Researcher: How does a small helical binder grip a surface of strands and loops where aromatic rings lie among serines and acidic side chains? It has to cover the rings without stranding polar groups away from water. The target is an endospore appendages core domain-containing protein from Defluviitalea.

Target: MALQILTGKPKLCCPAPLECMEYFYIYESGTIWKSYIPIKGTFIFNGSFNPAAVTIRFLLFNGKVVTRILQPGQSFAFTGDNVRKIEVSVANGPADLYFELCTQTLTDINCKQKNPCCPDSLQCTFFSSYWNIPINEDFLLWQSTVPVTGSFEINPSQLLPQEVEINVIIKRFNQPDVVETITSTTVIRSENMKALLVNISNLENPAVLSVSACLRDQVNKKSKS

Starting minibinder: SLEEVIEKALELFKAIVGNDEERYEKFVKKIKKMKEEGASPKEIKKTFYKWDKDYSKEQRKRR

The two are predicted to dock like this:
């Protein structure tokens, strides 16, 4: 028998392990990632050495498109569970983006029993340092199309004066923003998170922030359509 | 050019570690050694990204 699907044991509901890919450099326009099935993931674009303006388009299986424009030096992270394709457009190339991702294949939807030891849908990730952050404006560091619970550790660069104020804004799905002013390394936990923004004031030089995140997706049992 | 990438990497890493001069000097020594060994600009950038991530992880452990 080539197939042993029903051996009399219930199938436990756990997400597949995270699969992380590193060291993808993006120099020119094109499709940089594609999936034929909905998967959950966090996609990180580090522009530390990037001299060109880049437009990143996240084409979702439901037809929506999320667009982010990065100026030279800027970085961005995106979390979602239904990304079909990621396209990059470089206006005056070449670009020089460092691209990373961690993804999970969704659990078998026919599973009838949840494993009580399963991790949540997303796990801890590092976003690294964010560069060339404009001052005196709300600047988007991370965005998600799915509700995420977890924490951000935000670490101002040691080059920032201690008295510099950073207004951290966590936008949430169907809830008020979480707003916190920080002057030193701070961990902020929240739920139903949709976006992370910072507004840096009292600084005349470009800002650098280090961000670490532990994120969980509360949507576990089926792909979005 | 290689020299431009090295200068940028040193500038960026200094901004990350700030007044942690010991960490910065270790990075400077690493980059100089790589240059002497004929590293490419791509290899310099790869080292920068690795050290950036490692530094962030180390700072988190201290909390």
């Amino acid at each position: 028998m080539a197939l042993q699907i029903l051996t009399g044991k219930p199938k436990l509901c756990c997400p597949a392990p995270l699969e992380c890919m590193e060291y993808f450099y993006i120099y020119e326009s094109g499709t940089i990632w594609k999936s034929y099935i909905p998967i959950k993931g966090t996609f990180i674009f580090n522009g530390s050495f990037n001299p060109a303006a880049v437009t990143i388009r996240f084409l979702l299986f439901n037809g929506k498109v999320v667009t982010r424009i990065l100026q030279p030096g800027q970085s961005f992270a995106f979390t979602g569970d239904n990304v079909r394709k990621i396209e990059v457009s470089v206006a005056n190339g070449p670009a020089d983006l460092y691209f990373e991702l961690c993804t999970q294949t969704l659990t078998d939807i026919n599973c009838k029993q949840k494993n009580p030891c399963c991790p949540d849908s997303l796990q801890c990730t590092f976003f690294s340092s964010y560069w060339n952050i404009p001052i005196n404006e709300d600047f988007l560091l991370w965005q998600s199309t799915v509700p995420v619970t977890g924490s951000f550790e935000i670490n101002p660069s040691q080059l920032l004066p201690q008295e510099v104020e950073i207004n951290v804004i966590i936008k949430r799905f169907n809830q008020p923003d979480v707003v916190e002013t920080i002057t030193s390394t701070t961990v902020i936990r929240s739920e139903n998170m949709k976006a992370l923004l910072v507004n840096i004031s009292n600084l005349e030089n470009p800002a650098v922030l280090s961000v670490s995140a532990c994120l969980r997706d509360q949507v576990n049992k089926k792909s979005k359509s | 050019s290689l020299e431009e990438v090295i200068e940028k990497a040193l500038e960026l890493f200094k901004a990350i570690v700030g007044n942690d001069e010991e960490r910065y000097e270790k990075f400077v020594k690493k980059i100089k050694k790589m240059k002497e060994e004929g590293a490419s600009p791509k290899e310099i950038k790869k080292t920068f990204y690795k050290w950036d991530k490692d530094y962030s992880k180390e700072q988190r452990k201290r909390r």

Modeller: The structures and binding effects, however plausible, are computed rather than measured. Each variant is compared with its parent, the best design so far.

Researcher: Binder K42, in helix 3, rests against target Y25. Does K42M improve predicted affinity?

Modeller: No, it is about equal, so the parent stays. Methionine also meets Y25, suggesting that this contact needs no charge.

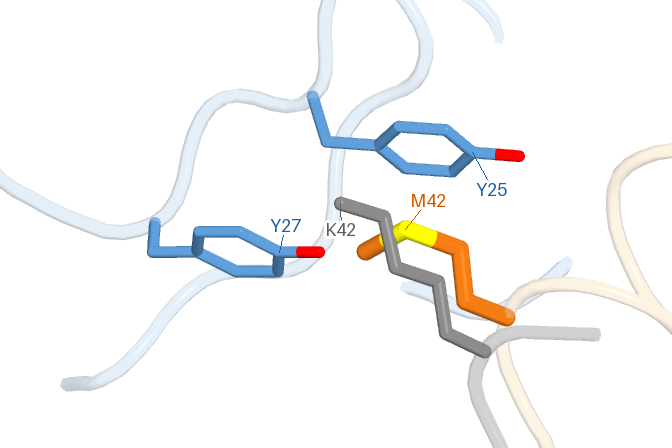
K42M beside target Y25 and Y27, with the old side chain gray, the new one orange and target residues blue. Throughout, dashed lines are the polar contacts of just the one model drawn; the text goes by what most predictions agree on, which may be fewer bonds.

Researcher: Binder A9, in helix 1, touches target F49. Would A9V be a stronger or weaker candidate?

Modeller: Weaker, by prediction. Valine still touches F49, and binder R60 gains target C124. The contacts don't explain the decline, though valine's branching generally suits helices less well.

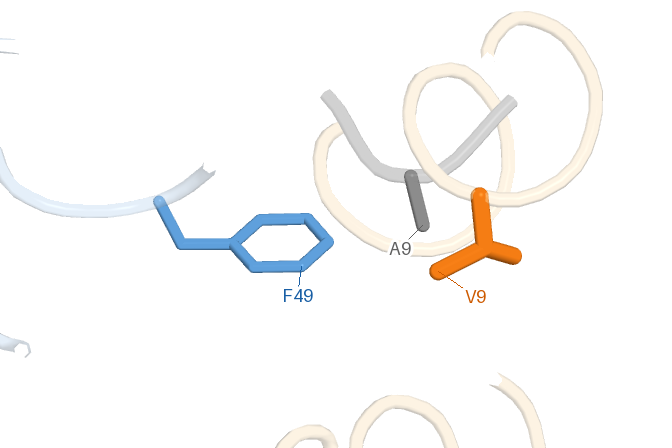
A9V beside target F49.

Researcher: Binder Y49, in helix 3, lies against target Y25, N46, F49 and Y98. What is your verdict on Y49H?

Modeller: Neutral; modelled binding is flat, and tyrosine stays. Histidine keeps those partners, although binder K42 leaves Y25. Another polar ring can apparently serve here.

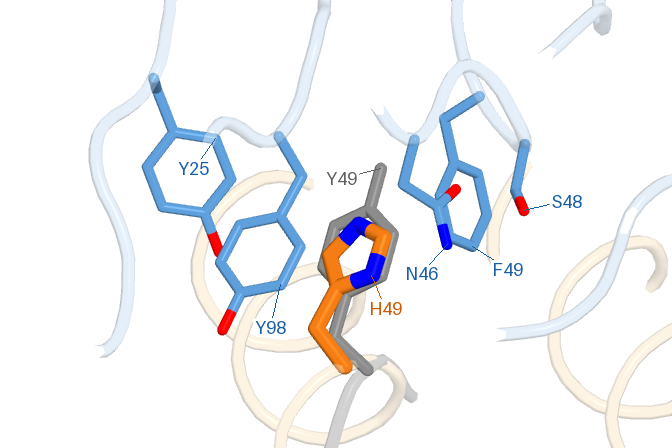
Y49H among target Y25, N46, S48, F49 and Y98.

Researcher: In helix 3, binder F48 contacts target F49, and binder K57 contacts target F126. Is binding lower or higher after F48Y with K57R?

Modeller: Higher, in the prediction, and this becomes the parent. Y48 keeps F49, R57 has no steady partner, and binder K42 loses target Y25. A ring bearing a hydroxyl may suit this partly polar patch, but neither change is isolated.

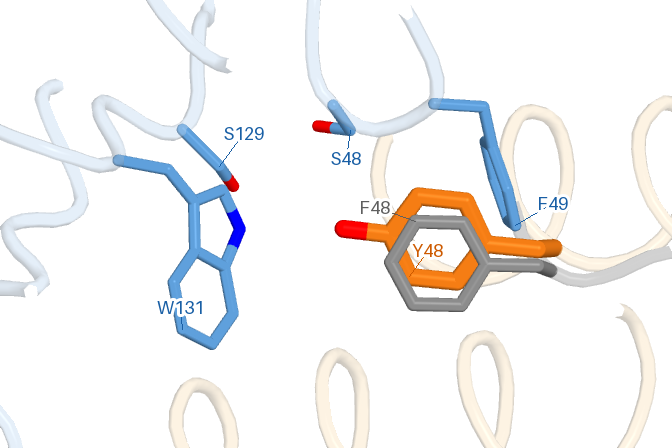
F48Y near target S48, F49, S129 and W131.

Researcher: Binder K8 and A9 both meet target F49 from helix 1. Does K8N with A9M give better affinity?

Modeller: No, predicted affinity is far poorer. M9 still reaches F49, but N8 has no lasting contact. Losing lysine's long hydrocarbon stretch could hurt, as could crowding by methionine.

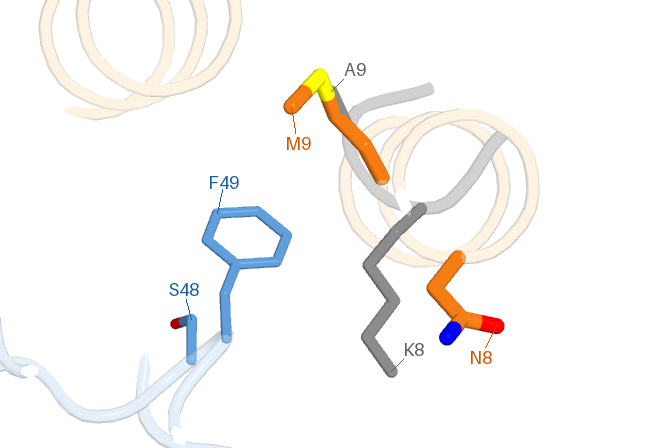
A9M and K8N beside target S48 and F49.

Researcher: Binder I16, in helix 1, touches target S129, while binder R60, in helix 3, touches target C124 and C214. Would I16V with R60A be stronger or weaker?

Modeller: Neither; it is predicted to be equivalent and is not kept. V16 only grazes target S129, N155 and S210, A60 grazes F126 and C214, and binder A9 loses target F49. The longer side chains seem to add little in this parent.

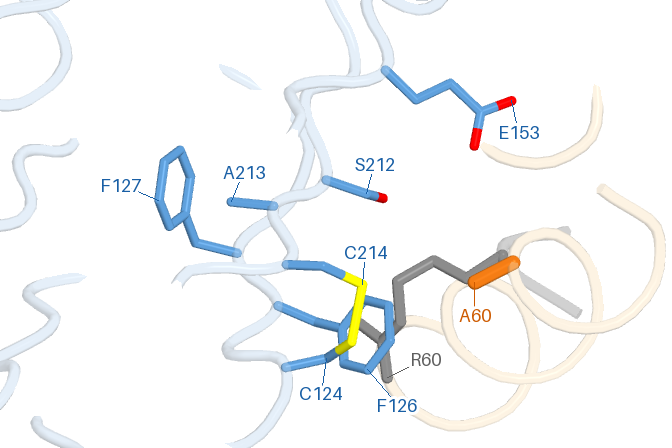
R60A near target C124, F126, E153 and C214.

Researcher: Binder N19, in a loop, lies against target Q158 and hydrogen-bonds to it, partly through backbone. Binder Y48 meets target F49. How do you judge N19T with Y48L?

Modeller: Unfavourable; computed binding goes down. T19 lets go of Q158, and L48 keeps target F49 while binder A9 loses it. Either the lost hydrogen bonds or the missing ring could be responsible.

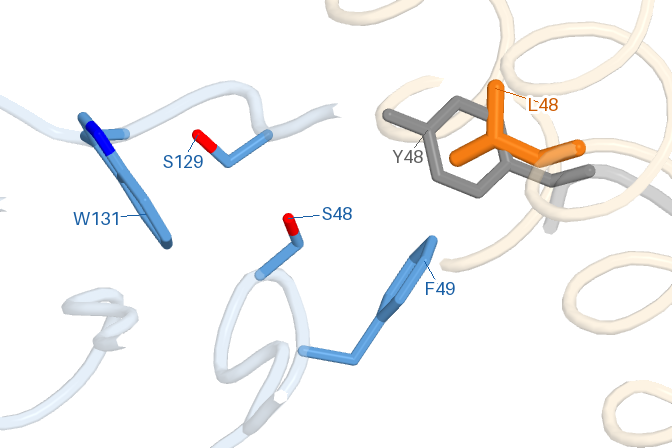
Y48L near target S48, F49, S129 and W131.

Researcher: Binder Y49 sits among target Y25, N46, F49 and Y98, and binder Q59, in helix 3, brushes target E153. Is binding lower or higher after Y49E with Q59L?

Modeller: Far lower, as modelled. E49 has only a hydrogen bond to N46, and L59 brushes target N155. Binder K42 regains target Y25, while binder I16 loses target S129. The likeliest cause is a carboxylate replacing a ring amid aromatics, though Q59L may contribute.

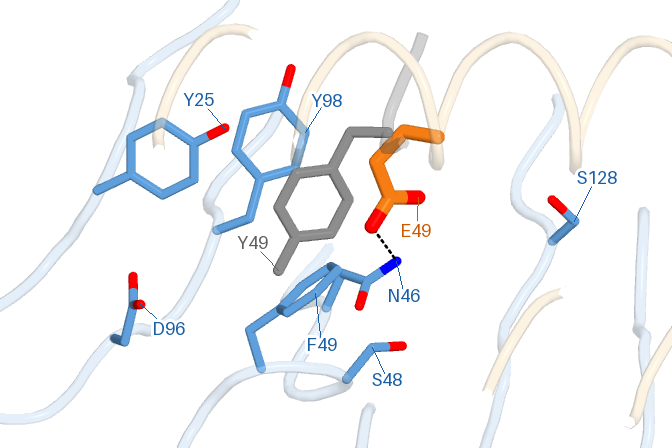
Y49E among target Y25, N46, F49, D96 and Y98.

Researcher: Does I16V alone, shortening the binder side chain that meets target S129, improve affinity?

Modeller: No, expected affinity is about equal, and isoleucine stays. Valine just skims target S129, W131 and S210, so the extra carbon appears dispensable here.

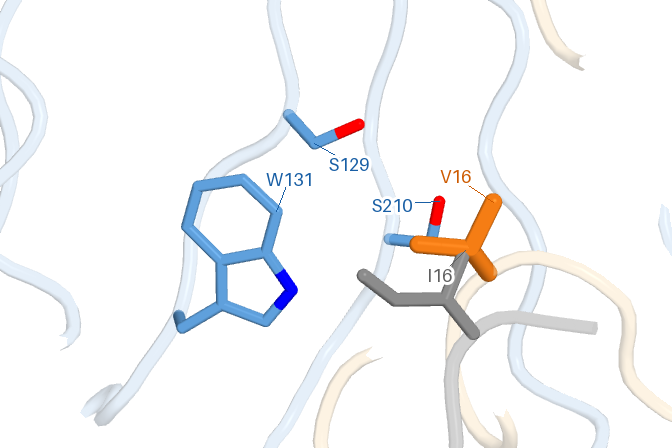
I16V near target S129, W131 and S210.

Researcher: Binder Q59 hardly reaches target E153. Would Q59E make a stronger or weaker candidate?

Modeller: Neither, by prediction, so the parent stands. Glutamate finds no steady partner, perhaps staying far enough from E153 to avoid repulsion.

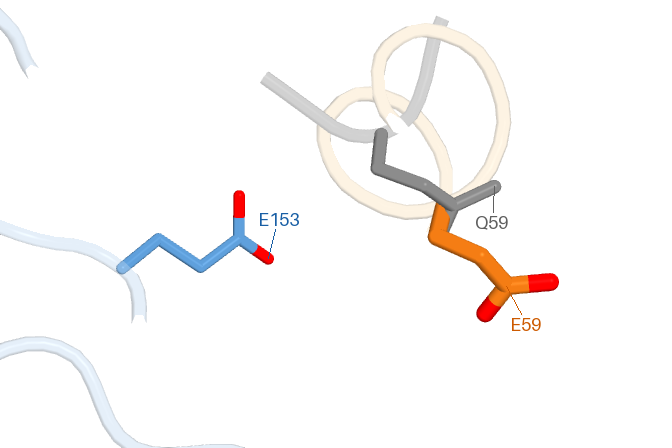
Q59E near target E153.

Researcher: Binder L12, in helix 1, nestles against target S48, F49 and W131, while the binder's terminal R63 has no stable contact. Your verdict on L12F with R63V?

Modeller: Neutral; predicted binding is flat, and neither is kept. F12 holds the same partners and V63 reaches target V187. Binder K42 gains target Y25 as binder A9 loses F49. Position 12 seems to accept a larger hydrophobic group.

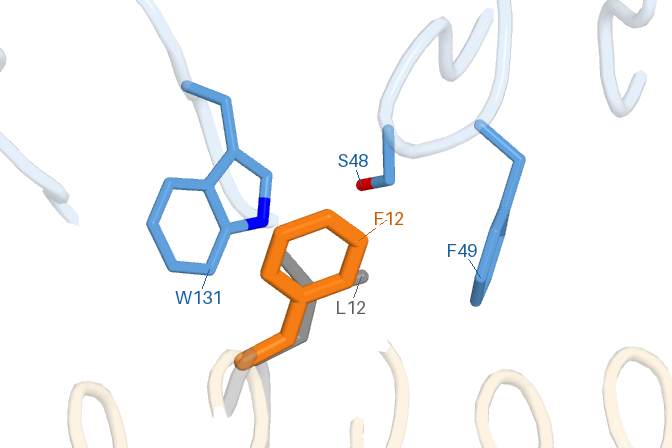
L12F beside target S48, F49 and W131.

Researcher: Binder S56, in helix 3, touches target F127. Does binding fall or rise with S56L?

Modeller: It is predicted to rise, making this the parent. Leucine keeps F127 and adds target S128 and S210. Binder I16, K42 and K45 also settle against target W131, Y25 and D96, respectively. Leucine probably fills space over the strands that serine leaves open, and it favours a helix.

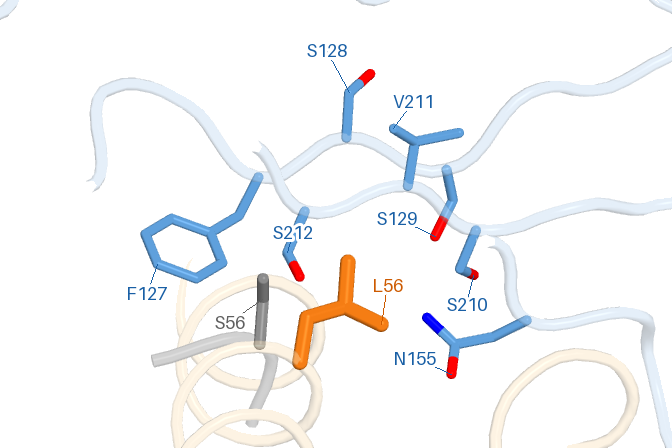
S56L among target F127, S128, N155 and S210.

Researcher: Binder L12 meets target S48, F49 and W131. Binder R60 now hydrogen-bonds to target S151 and S212 and lies against E153 in a salt bridge. Does L12G with R60D improve affinity?

Modeller: No, computed affinity is much poorer, and the binder shifts position. G12 only skims target S129 and W131, and D60 moves to target C124 and F126. Binder A15 and I16 lose W131, and new contacts elsewhere don't compensate. Glycine may leave a cavity and loosen the helix, while aspartate cannot pair with E153.

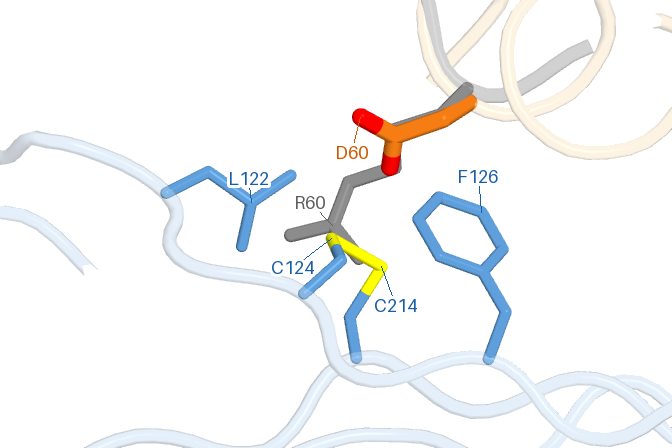
R60D near target L122, C124, F126 and C214, with the old binder laid onto the new pose.

Researcher: Binder G18, in a loop, brushes target Q158 and L159. Would G18E be stronger or weaker when paired with L12V, at the leucine spanning target S48, F49 and W131?

Modeller: Much weaker, the prediction says. V12 retains only W131, and E18 brushes target S157 and Q158. Binder L56 loses target S210, and binder R60 no longer lies against target E153. Valine may be too short to span the patch, or the loop may need glycine's flexibility.

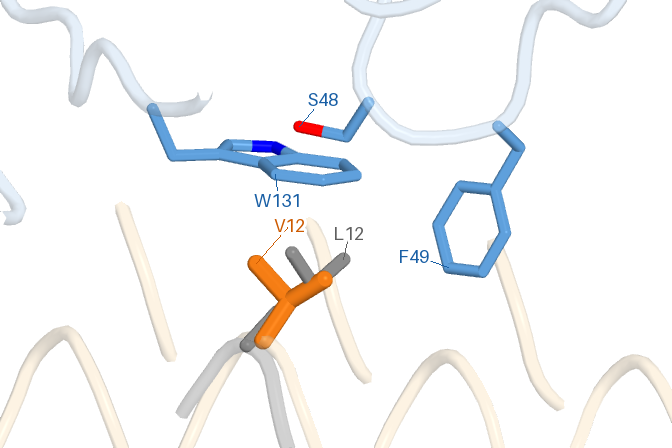
L12V beside target S48, F49 and W131.

Researcher: Binder K14, in helix 1, grazes target L159, and binder N19 has a backbone hydrogen bond with target Q158. How do you rate K14A with N19T?

Modeller: Neutral; modelled binding holds level, and the parent stays. Neither new residue has a steady partner, and binder K45 no longer rests against target D96. This hints that Y48L caused the earlier decline alongside N19T, though the parents differ.

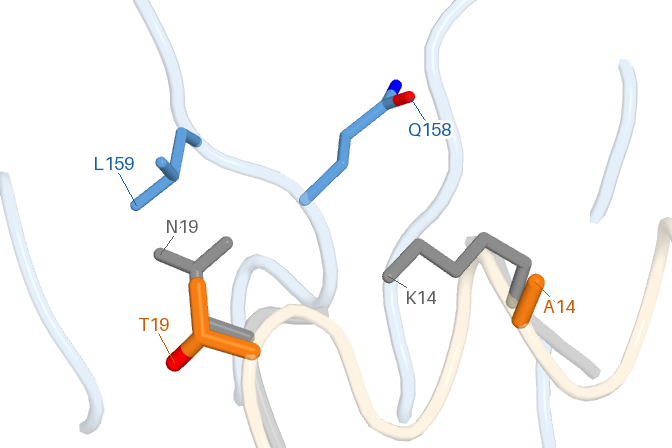
N19T and K14A near target Q158 and L159.

Researcher: Binder L56 covers target F127, S128 and S210, and binder L12 covers target S48, F49 and W131. Is binding lower or higher after L12V with L56H?

Modeller: Far lower, by prediction. H56 keeps F127 and S210, hydrogen-bonding to the latter, but V12 merely grazes S48. Binder A15 and I16 lose W131, and binder R60 fits less closely against target E153. Every variant that shrinks residue 12 fares badly, which implicates it, although it never changes alone.

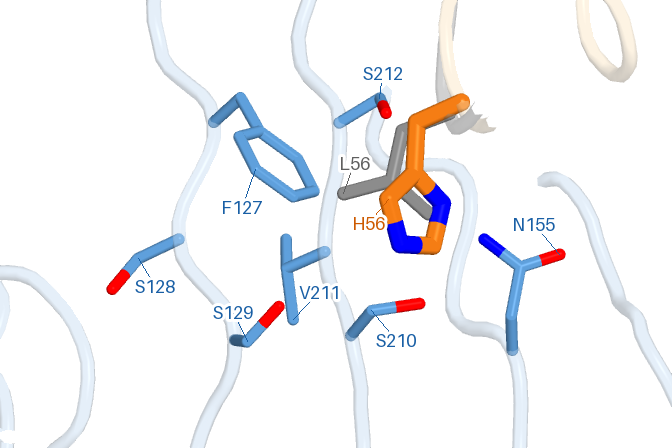
L56H among target F127, S128, N155 and S210.

Researcher: Binder Y49 contacts target Y25, N46, F49 and Y98. Does Y49F give better affinity?

Modeller: No, predicted affinity is poorer. The new ring keeps the others but loses target Y25, which binder K45 now touches. Since histidine keeps Y25 and is tolerated in an earlier parent, a ring with a polar group seems preferred.

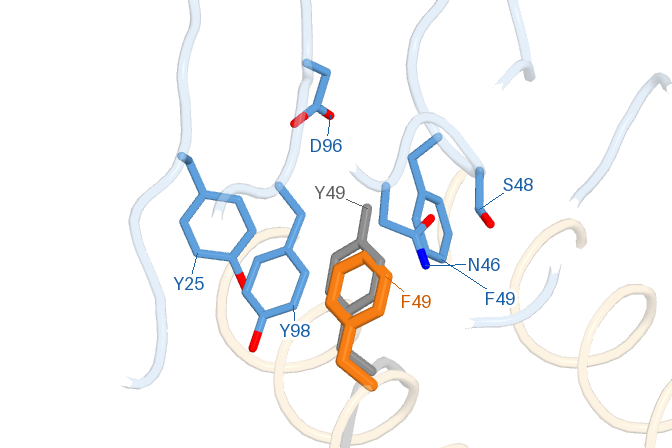
Binder Y49F among target Y25, N46, F49 and Y98.

Researcher: Which design is best overall?

Modeller: The one carrying F48Y, S56L and K57R, which has a confidently modelled interface and is predicted to bind better than the start.

Final design: SLEEVIEKALELFKAIVGNDEERYEKFVKKIKKMKEEGASPKEIKKTYYKWDKDYLREQRKRR

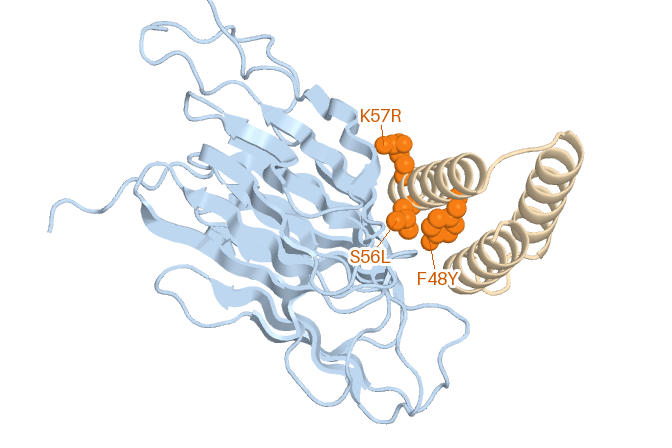
The final complex, with the target pale blue, the binder pale orange and side chains that differ from the start as orange spheres.

Researcher: What does this target want from a binder?

Modeller: The predictions favour covering its aromatic rings. That means a large hydrophobic side chain, leucine or phenylalanine, at binder position 12 against target F49 and W131, and leucine at binder 56 over target F127. Binder 49 suits a polar ring, tyrosine or histidine, beside target Y25 and Y98. Less certainly, binder 48 suits tyrosine.

Around this core, binder K45, K53 and R60 form salt bridges with target D96, E100 and E153, though their separate worth is unknown. On the binder, the predictions argue against enlarging A9, shrinking L12 or removing the hydroxyl of Y49. Acids at 18, 49 and 60 also look risky, although that evidence comes only from paired changes.